Researcher: The binder covers a mostly helical surface of RhaR, an HTH-type transcriptional activator from Bacteroidota.

The target sequence, possibly a single domain, is: MLFWAAHNFRQREAASERIEKFSAVSGSGITVALVVSQYLEQSASSGTLARFESITKAFRKILERDFITVKKPAEYAQALNISTAYLNECVKNTTGHSVSYHIQERIILEAKRLLYHSNQSVKEIAAELGYDDYPYFSRLFSKVTGHTALSFRKKNRD

The starting binder is: SEEEIEEELKKEFLKLLKEVQKERKGEDEEIDKILEEAVKLVKEGFKAGKPAAEVIQNLIAFIDKNPEIPGIMINFMYRFRPKIEEILQ

Modelled complex:
Amino acid sequence: MLFWAAHNFRQREAASERIEKFSAVSGSGITVALVVSQYLEQSASSGTLARFESITKAFRKILERDFITVKKPAEYAQALNISTAYLNECVKNTTGHSVSYHIQERIILEAKRLLYHSNQSVKEIAAELGYDDYPYFSRLFSKVTGHTALSFRKKNRD
Amino acid sequence: SEEEIEEELKKEFLKLLKEVQKERKGEDEEIDKILEEAVKLVKEGFKAGKPAAEVIQNLIAFIDKNPEIPGIMINFMYRFRPKIEEILQ
Repeated sequence: MLFWAAHNFRQREAASERIEKFSAVSGSGITVALVVSQYLEQSASSGTLARFESITKAFRKILERDFITVKKPAEYAQALNISTAYLNECVKNTTGHSVSYHIQERIILEAKRLLYHSNQSVKEIAAELGYDDYPYFSRLFSKVTGHTALSFRKKNRD
Repeated sequence: SEEEIEEELKKEFLKLLKEVQKERKGEDEEIDKILEEAVKLVKEGFKAGKPAAEVIQNLIAFIDKNPEIPGIMINFMYRFRPKIEEILQ
């Protein structure tokens, strides 16, 4: 029954007609189960999740290259010739986090490296990471890490 | 009864869809608007007395027109599928 019904629901043409006919024979509850199962099967076979992963991989590659100069999710989406909303959905589905989250995390990762491996001031680190407004950078660091940049350096080097 | 099963399925589907909407609220303004429209589509379809399967198929067609939400909707449908089994038991 379910295999037969699933096969018939794969016919793109007249899908709603097939749903109505199957419901009349099998009951509405089983028909709901088949509609949901067919959607999930079609999504898997259409490569929707693989496409999300492919776009996320392309985003990560561009992020690694450009994170010092490109700060806005829209610019990354433009580079990939997709909408910002679509890029966010791909990235969030694949990683559990938004595009903005990944941009911030990559910047803060580099900030942590510079705090650990150099004696640069927070202002100098902000400038190196493409921030003219170092107070803004300081707030970003604190928002992401829960610590000030100086506190982080003291704790992790000393 | 089949009528009771139908009403239970409608109730659970809309409840879970609203839960997904609530979980994602505030993360992206465009997604918020699309999910609000999705909830409205389902709610109005059930209120109009359309069969649950038809309303769900209409939602699937809506998803196809809104490429920003397929990941959200795939996850939603995975969460709903075991509820169907519980109700049909």

What lies between them?

Modeller: Binder helices 3 and 4 rest on a hydrophobic stretch of the target that includes V32, V36, Y39 and L40. Helix 1 reaches target S28, and the binder's R24 and E27 pair with target E89 and K92. All structures and binding effects here are computed, not measured.

Researcher: What does P to R at binder position 67 do?

Modeller: It is predicted to diminish binding sharply. This loop proline has no lasting contact with the target, and with arginine the complex has no reliable arrangement. Losing proline's rigidity may matter, but the contacts give no explanation. The starting binder remains the parent sequence, the best so far, on which each design is built.

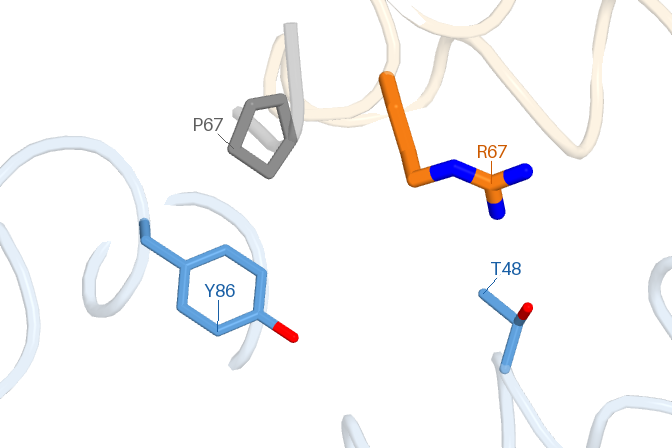
P to R at 67 near target T48 and Y86, with the old side chain gray, the new one orange and target residues blue, as in all close-ups. Here and below, any dashes link polar atoms that lie close in one sampled model; some don't hold up in repeat predictions, and the text doesn't count them.

Researcher: What about E to L at position 68, P to L at 70 and Y to A at 78?

Modeller: Computed binding goes up, and this becomes the parent sequence. In the binder's loop, E68 only grazes target E89, whereas leucine rests against target A85 and Y86. On helix 4, L70 settles onto target T48, which proline hardly reaches, while A78 gives up most of tyrosine's contact with target L40. Added hydrophobic contact plausibly helps, though no single substitution can take the credit.

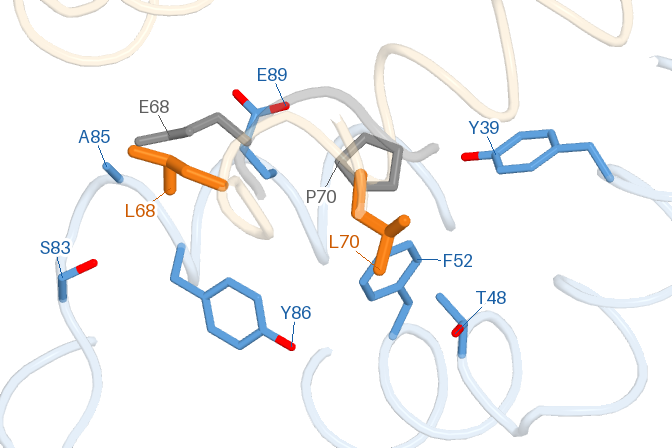
E to L at 68 and P to L at 70, with target T48, A85, Y86 and E89.

Researcher: And D to M at position 28, I to F at 60 and I to E at 72?

Modeller: Predicted affinity decreases steeply, so the parent sequence stays. Beforehand, binder D28 skims target A85, I60 leans on target Y39, and I72 lies against target E89. The variant has no dependable placement. Phenylalanine might crowd the tyrosine, or the new glutamate might repel E89, but the effects cannot be separated.

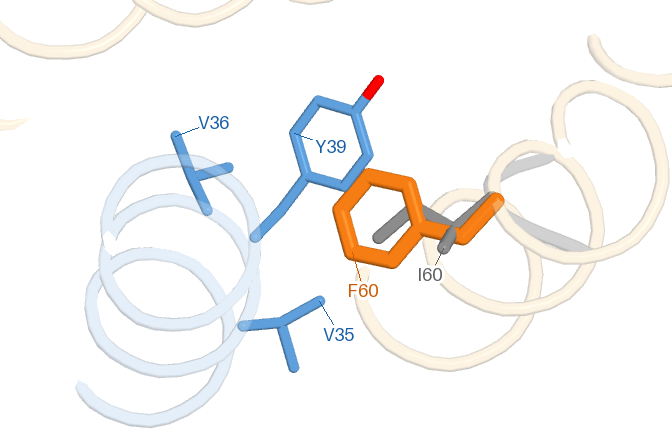
I to F at 60, with target V35, V36 and Y39.

Researcher: How does E to G at position 2 fare?

Modeller: Computed binding is essentially unchanged, and the substitution is not kept. Binder E2, on helix 1, hydrogen-bonds to the backbone of target S28, while glycine makes no steady contact. That bond seems dispensable, perhaps because water can replace it so near the binder's end.

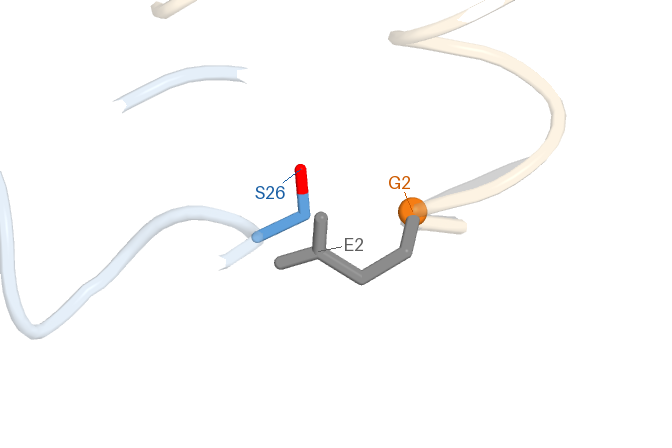
E to G at 2, with target S26.

Researcher: What does P to R at position 67 do in the present parent sequence?

Modeller: This time the modelled interaction gets stronger, and the arginine is carried forward. Where proline makes no steady contact, R67 forms a salt bridge with target E89 and a backbone hydrogen bond to target N93. Binder R24 loses its own bridge to E89, and binder D28 gains one to target K92. The backgrounds differ only at 68, 70 and 78, so those substitutions apparently let the loop accommodate arginine.

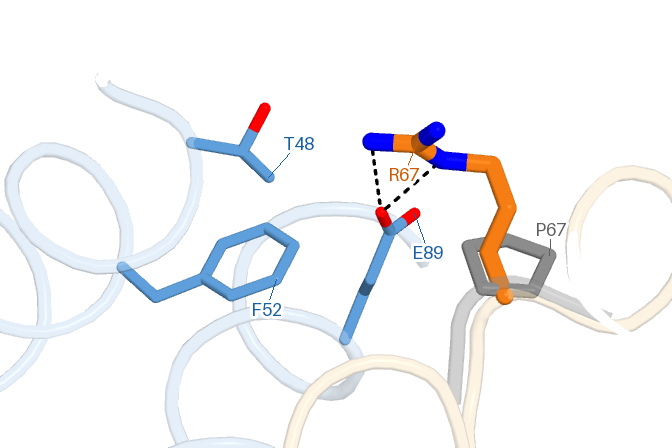
P to R at 67, with target T48, F52 and E89.

Researcher: And I to T at position 63?

Modeller: That design is predicted to bind better and becomes the parent sequence. Both isoleucine and the smaller, more polar threonine merely brush target Y39 from helix 3, so the contacts do not account for the gain.

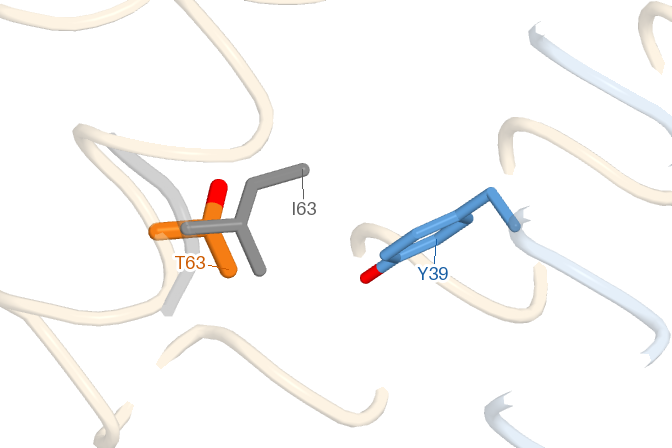
I to T at 63, with target Y39.

Researcher: What happens with E to H at position 2, E to Y at 27 and M to W at 77?

Modeller: Computed binding goes down a long way, and none is kept. In the parent sequence, binder E2 bonds to the backbone of target S28, E27 makes a backbone hydrogen bond to target H97, and M77 nestles among target V36, Y39 and L40. No credible complex emerges afterwards. Since position 2 tolerates glycine, suspicion falls more on the bulky rings at 27 and 77.

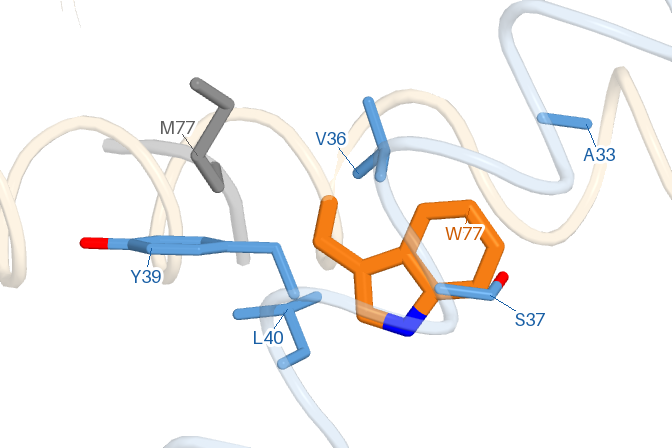
M to W at 77, with target V36, Y39 and L40.

Researcher: What about M to D at position 77 alone?

Modeller: Predicted affinity decreases drastically, and methionine stays. Its flexible, nonpolar chain on helix 4 fits against target V36, Y39 and L40, whereas the aspartate design finds no convincing fit. A short, charged group is probably costly to bury there. With the tryptophan design, this suggests a need for a hydrophobic residue of moderate size.

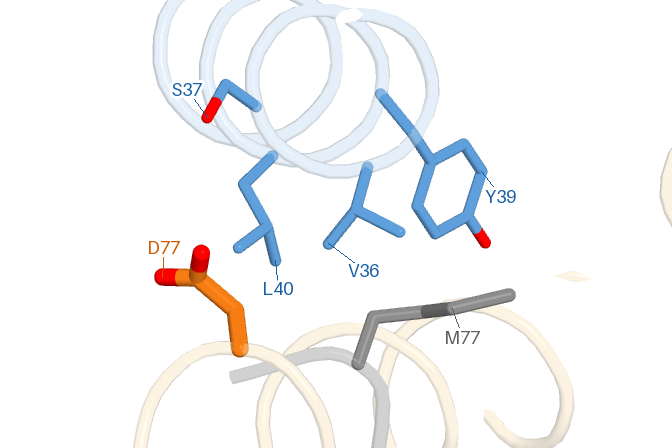
M to D at 77, with target V36, Y39 and L40.

Researcher: And D to E at position 28, A to V at 53 and I to T at 56?

Modeller: The combination is predicted to bind far worse and is set aside. Binder D28 pairs with target K92, while on helix 3, A53 sits against target T31 and V32, and I56 against V32. The variant's position on the target is uncertain. Valine could crowd a close fit, threonine could weaken a nonpolar contact, or the longer acid could misplace its charge.

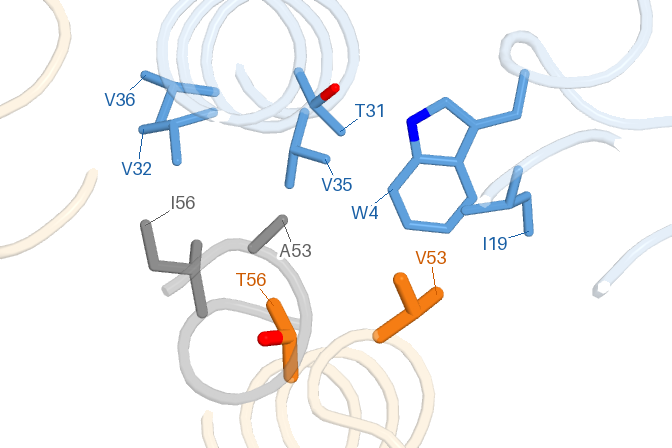
A to V at 53 and I to T at 56, with target T31, V32 and V35.

Researcher: How about L to A at position 9, R to A at 24 and L to F at 70?

Modeller: The modelled interaction gets much weaker, leaving the parent sequence in place. There, binder L9 covers target V32, R24 hardly reaches target K92 and G96, and L70 touches target F52 while its backbone bonds to target N93. The variant cannot be placed with confidence. Lost cover at 9 or extra bulk at 70 could be responsible.

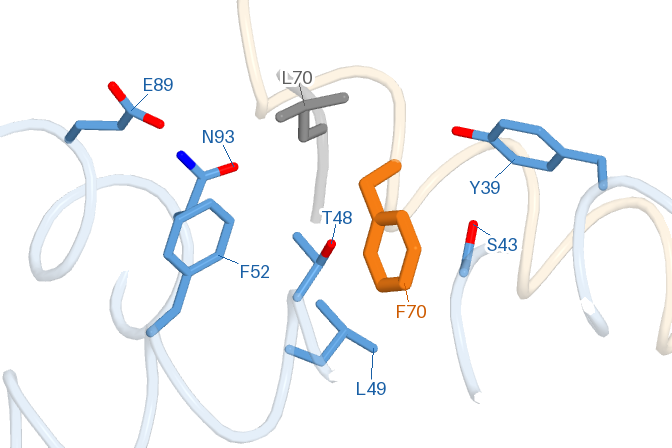
L to F at 70, with target T48, L49, F52 and N93.

Researcher: What does I to L at position 31 do?

Modeller: Computed binding goes down sharply, so isoleucine stays. On helix 2, leucine actually lies more fully against target K92 and G96 than isoleucine does, while the distant bond from binder E2 to target S28 disappears. As that bond seems dispensable, the contacts explain little. The different branching may disturb the binder's own packing.

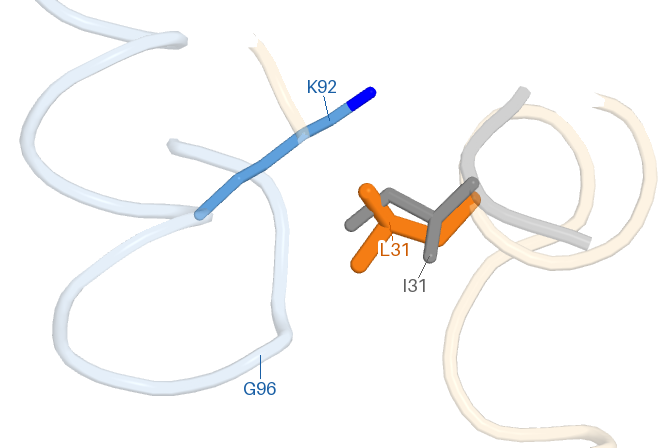
I to L at 31, with target K92 and G96.

Researcher: And E to N at position 27, I to V at 74 and R to L at 81?

Modeller: Together they are predicted to boost binding, and all three enter the parent sequence. Binder N27 retains the backbone bond to target H97. V74 keeps target Y39 and L49 but lets go of S43 and T48. Where R81 meets only target L40, leucine also reaches F9 and V36, and binder helix 1 gains contacts with target S26 and G27. Leucine suits that nonpolar patch, although its contribution is not isolated.

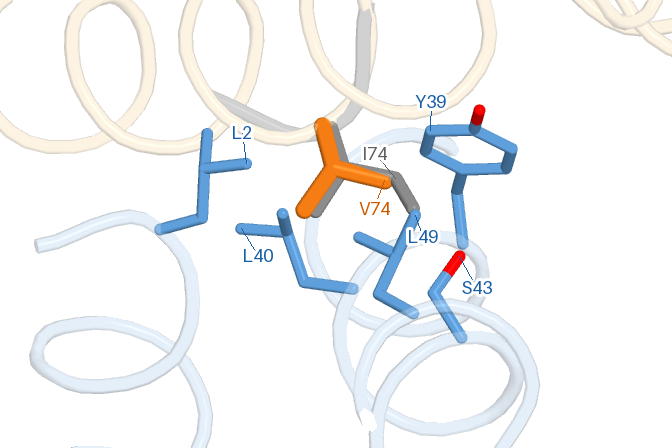
I to V at 74, with target Y39, S43 and L49.

Researcher: What about E to L at position 30, L to I at 68 and E to D at 85?

Modeller: Predicted affinity decreases, and the design is dropped. Leucine at 30 gives up a salt bridge to target K92, and isoleucine at 68 keeps target K92 but loses E89. Aspartate at 85 loses glutamate's bridge to target R18 and its contact with F22. Binder L81 also slips off target L40. Any of these losses might contribute.

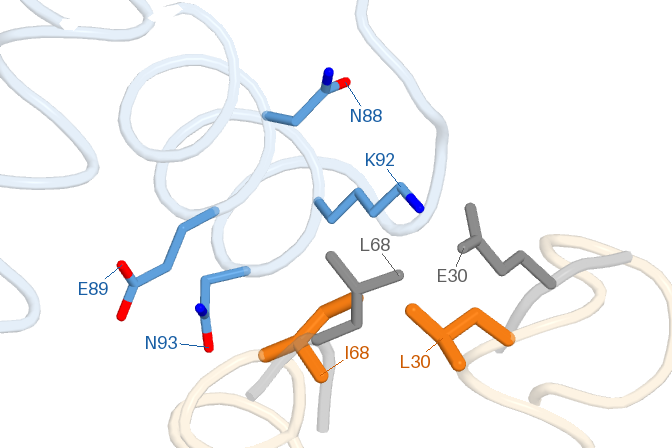
E to L at 30 and L to I at 68, with target E89, K92 and N93.

Researcher: And D to S at position 28?

Modeller: It is predicted to diminish binding greatly, so aspartate stays. In this binder loop, D28 lies against target K92 and forms a salt bridge with it, while neutral serine scarcely reaches it. The charge pair probably matters. The earlier glutamate design keeps the charge yet also fares poorly, though its other substitutions may be why.

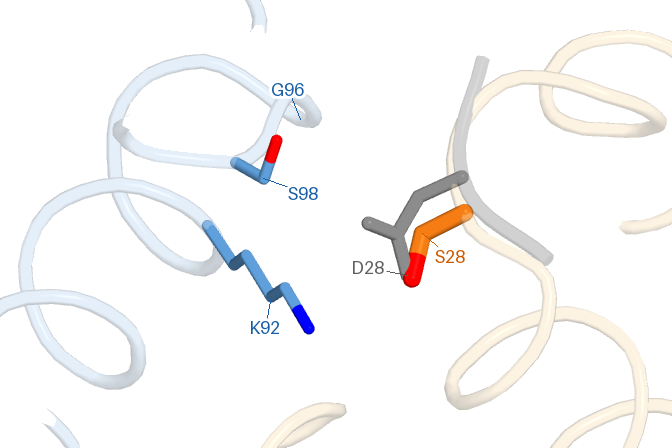
D to S at 28, with target K92, G96 and S98.

Researcher: What comes of N to L at position 27, A to E at 53 and L to K at 70?

Modeller: The modelled interaction gets weaker, and the parent sequence stands. Binder L27 still touches target H97 but loses the backbone bond. E53 keeps target T31 and trades V32 for V35. K70 preserves leucine's contacts with target T48, L49 and N93. The lost bond, or new charges beside nonpolar surface, could explain the decline.

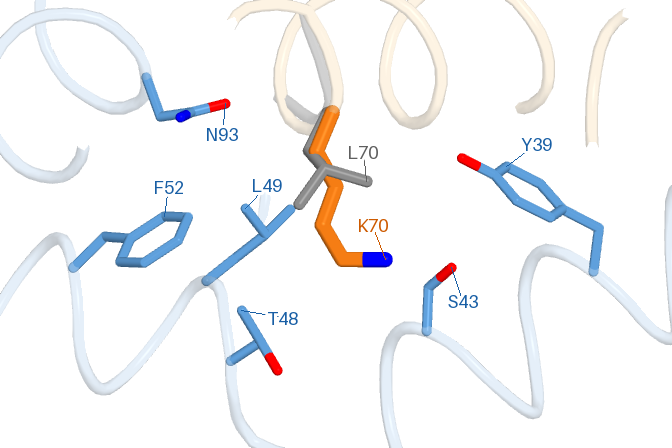
L to K at 70, with target T48, L49 and N93.

Researcher: What does E to D at position 85 do on its own?

Modeller: Predicted affinity is about level, and glutamate is retained. The shorter aspartate on helix 4 loses both the bridge to target R18 and the contact with target F22, apparently at little cost. That points to positions 30 and 68 as the likelier causes in the earlier design containing this substitution.

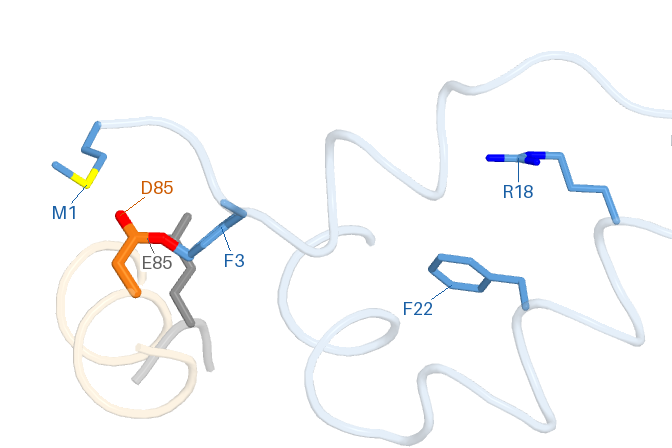
E to D at 85, with target R18 and F22.

Researcher: And E to N at position 6?

Modeller: Computed binding hardly moves, so the parent sequence is unchanged. On helix 1, asparagine sits closer against target S28 than glutamate does, while binder L81 loses target L40. The charge at this position seems to matter little.

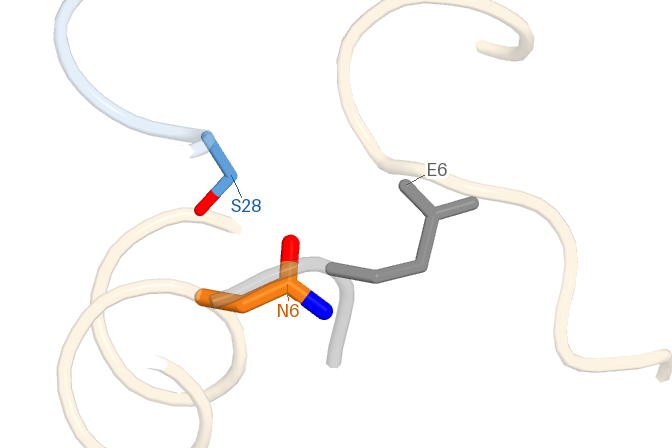
E to N at 6, with target S28.

Researcher: Which design is best overall?

Modeller: The one carrying N27, T63, R67, L68, L70, V74, A78 and L81. It is predicted to bind far better than the starting binder, with a confidently modelled interface.

Its sequence is: SEEEIEEELKKEFLKLLKEVQKERKGNDEEIDKILEEAVKLVKEGFKAGKPAAEVIQNLIAFTDKNRLILGIMVNFMARFLPKIEEILQ

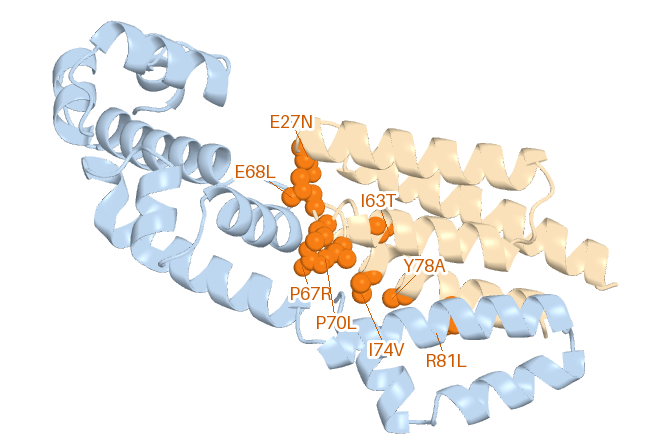
The whole final complex, with the target pale blue, the binder pale orange and side chains that differ from the start as orange spheres.

Researcher: What does this target want from a binder?

Modeller: The predictions favor a nonpolar centre on target V32, V36, Y39, L40 and L49. Binder M77 has the clearest individual support, surrounded by L9, A53, I56, I60, L70, V74, L81 and I84, all small or medium hydrophobic residues whose separate roles are less certain.

Beside that centre, they favor complementary charges: aspartate at binder 28, and perhaps glutamate at 30, for target K92, and arginine at 67 for target E89, provided the background includes the substitutions at 68, 70 and 78. Backbone bonds to target N93 and H97 accompany these pairs. Isoleucine at binder 31 and threonine at 63 are preferred for reasons the contacts leave open, while positions 2, 6 and 85 tolerate the substitutions tried singly.

The predictions argue against an acid at binder 77, losing the charge at 28 or putting leucine at 31. More tentatively, they argue against large aromatic rings at 60, 70 or 77 and new charges at 53 or 70.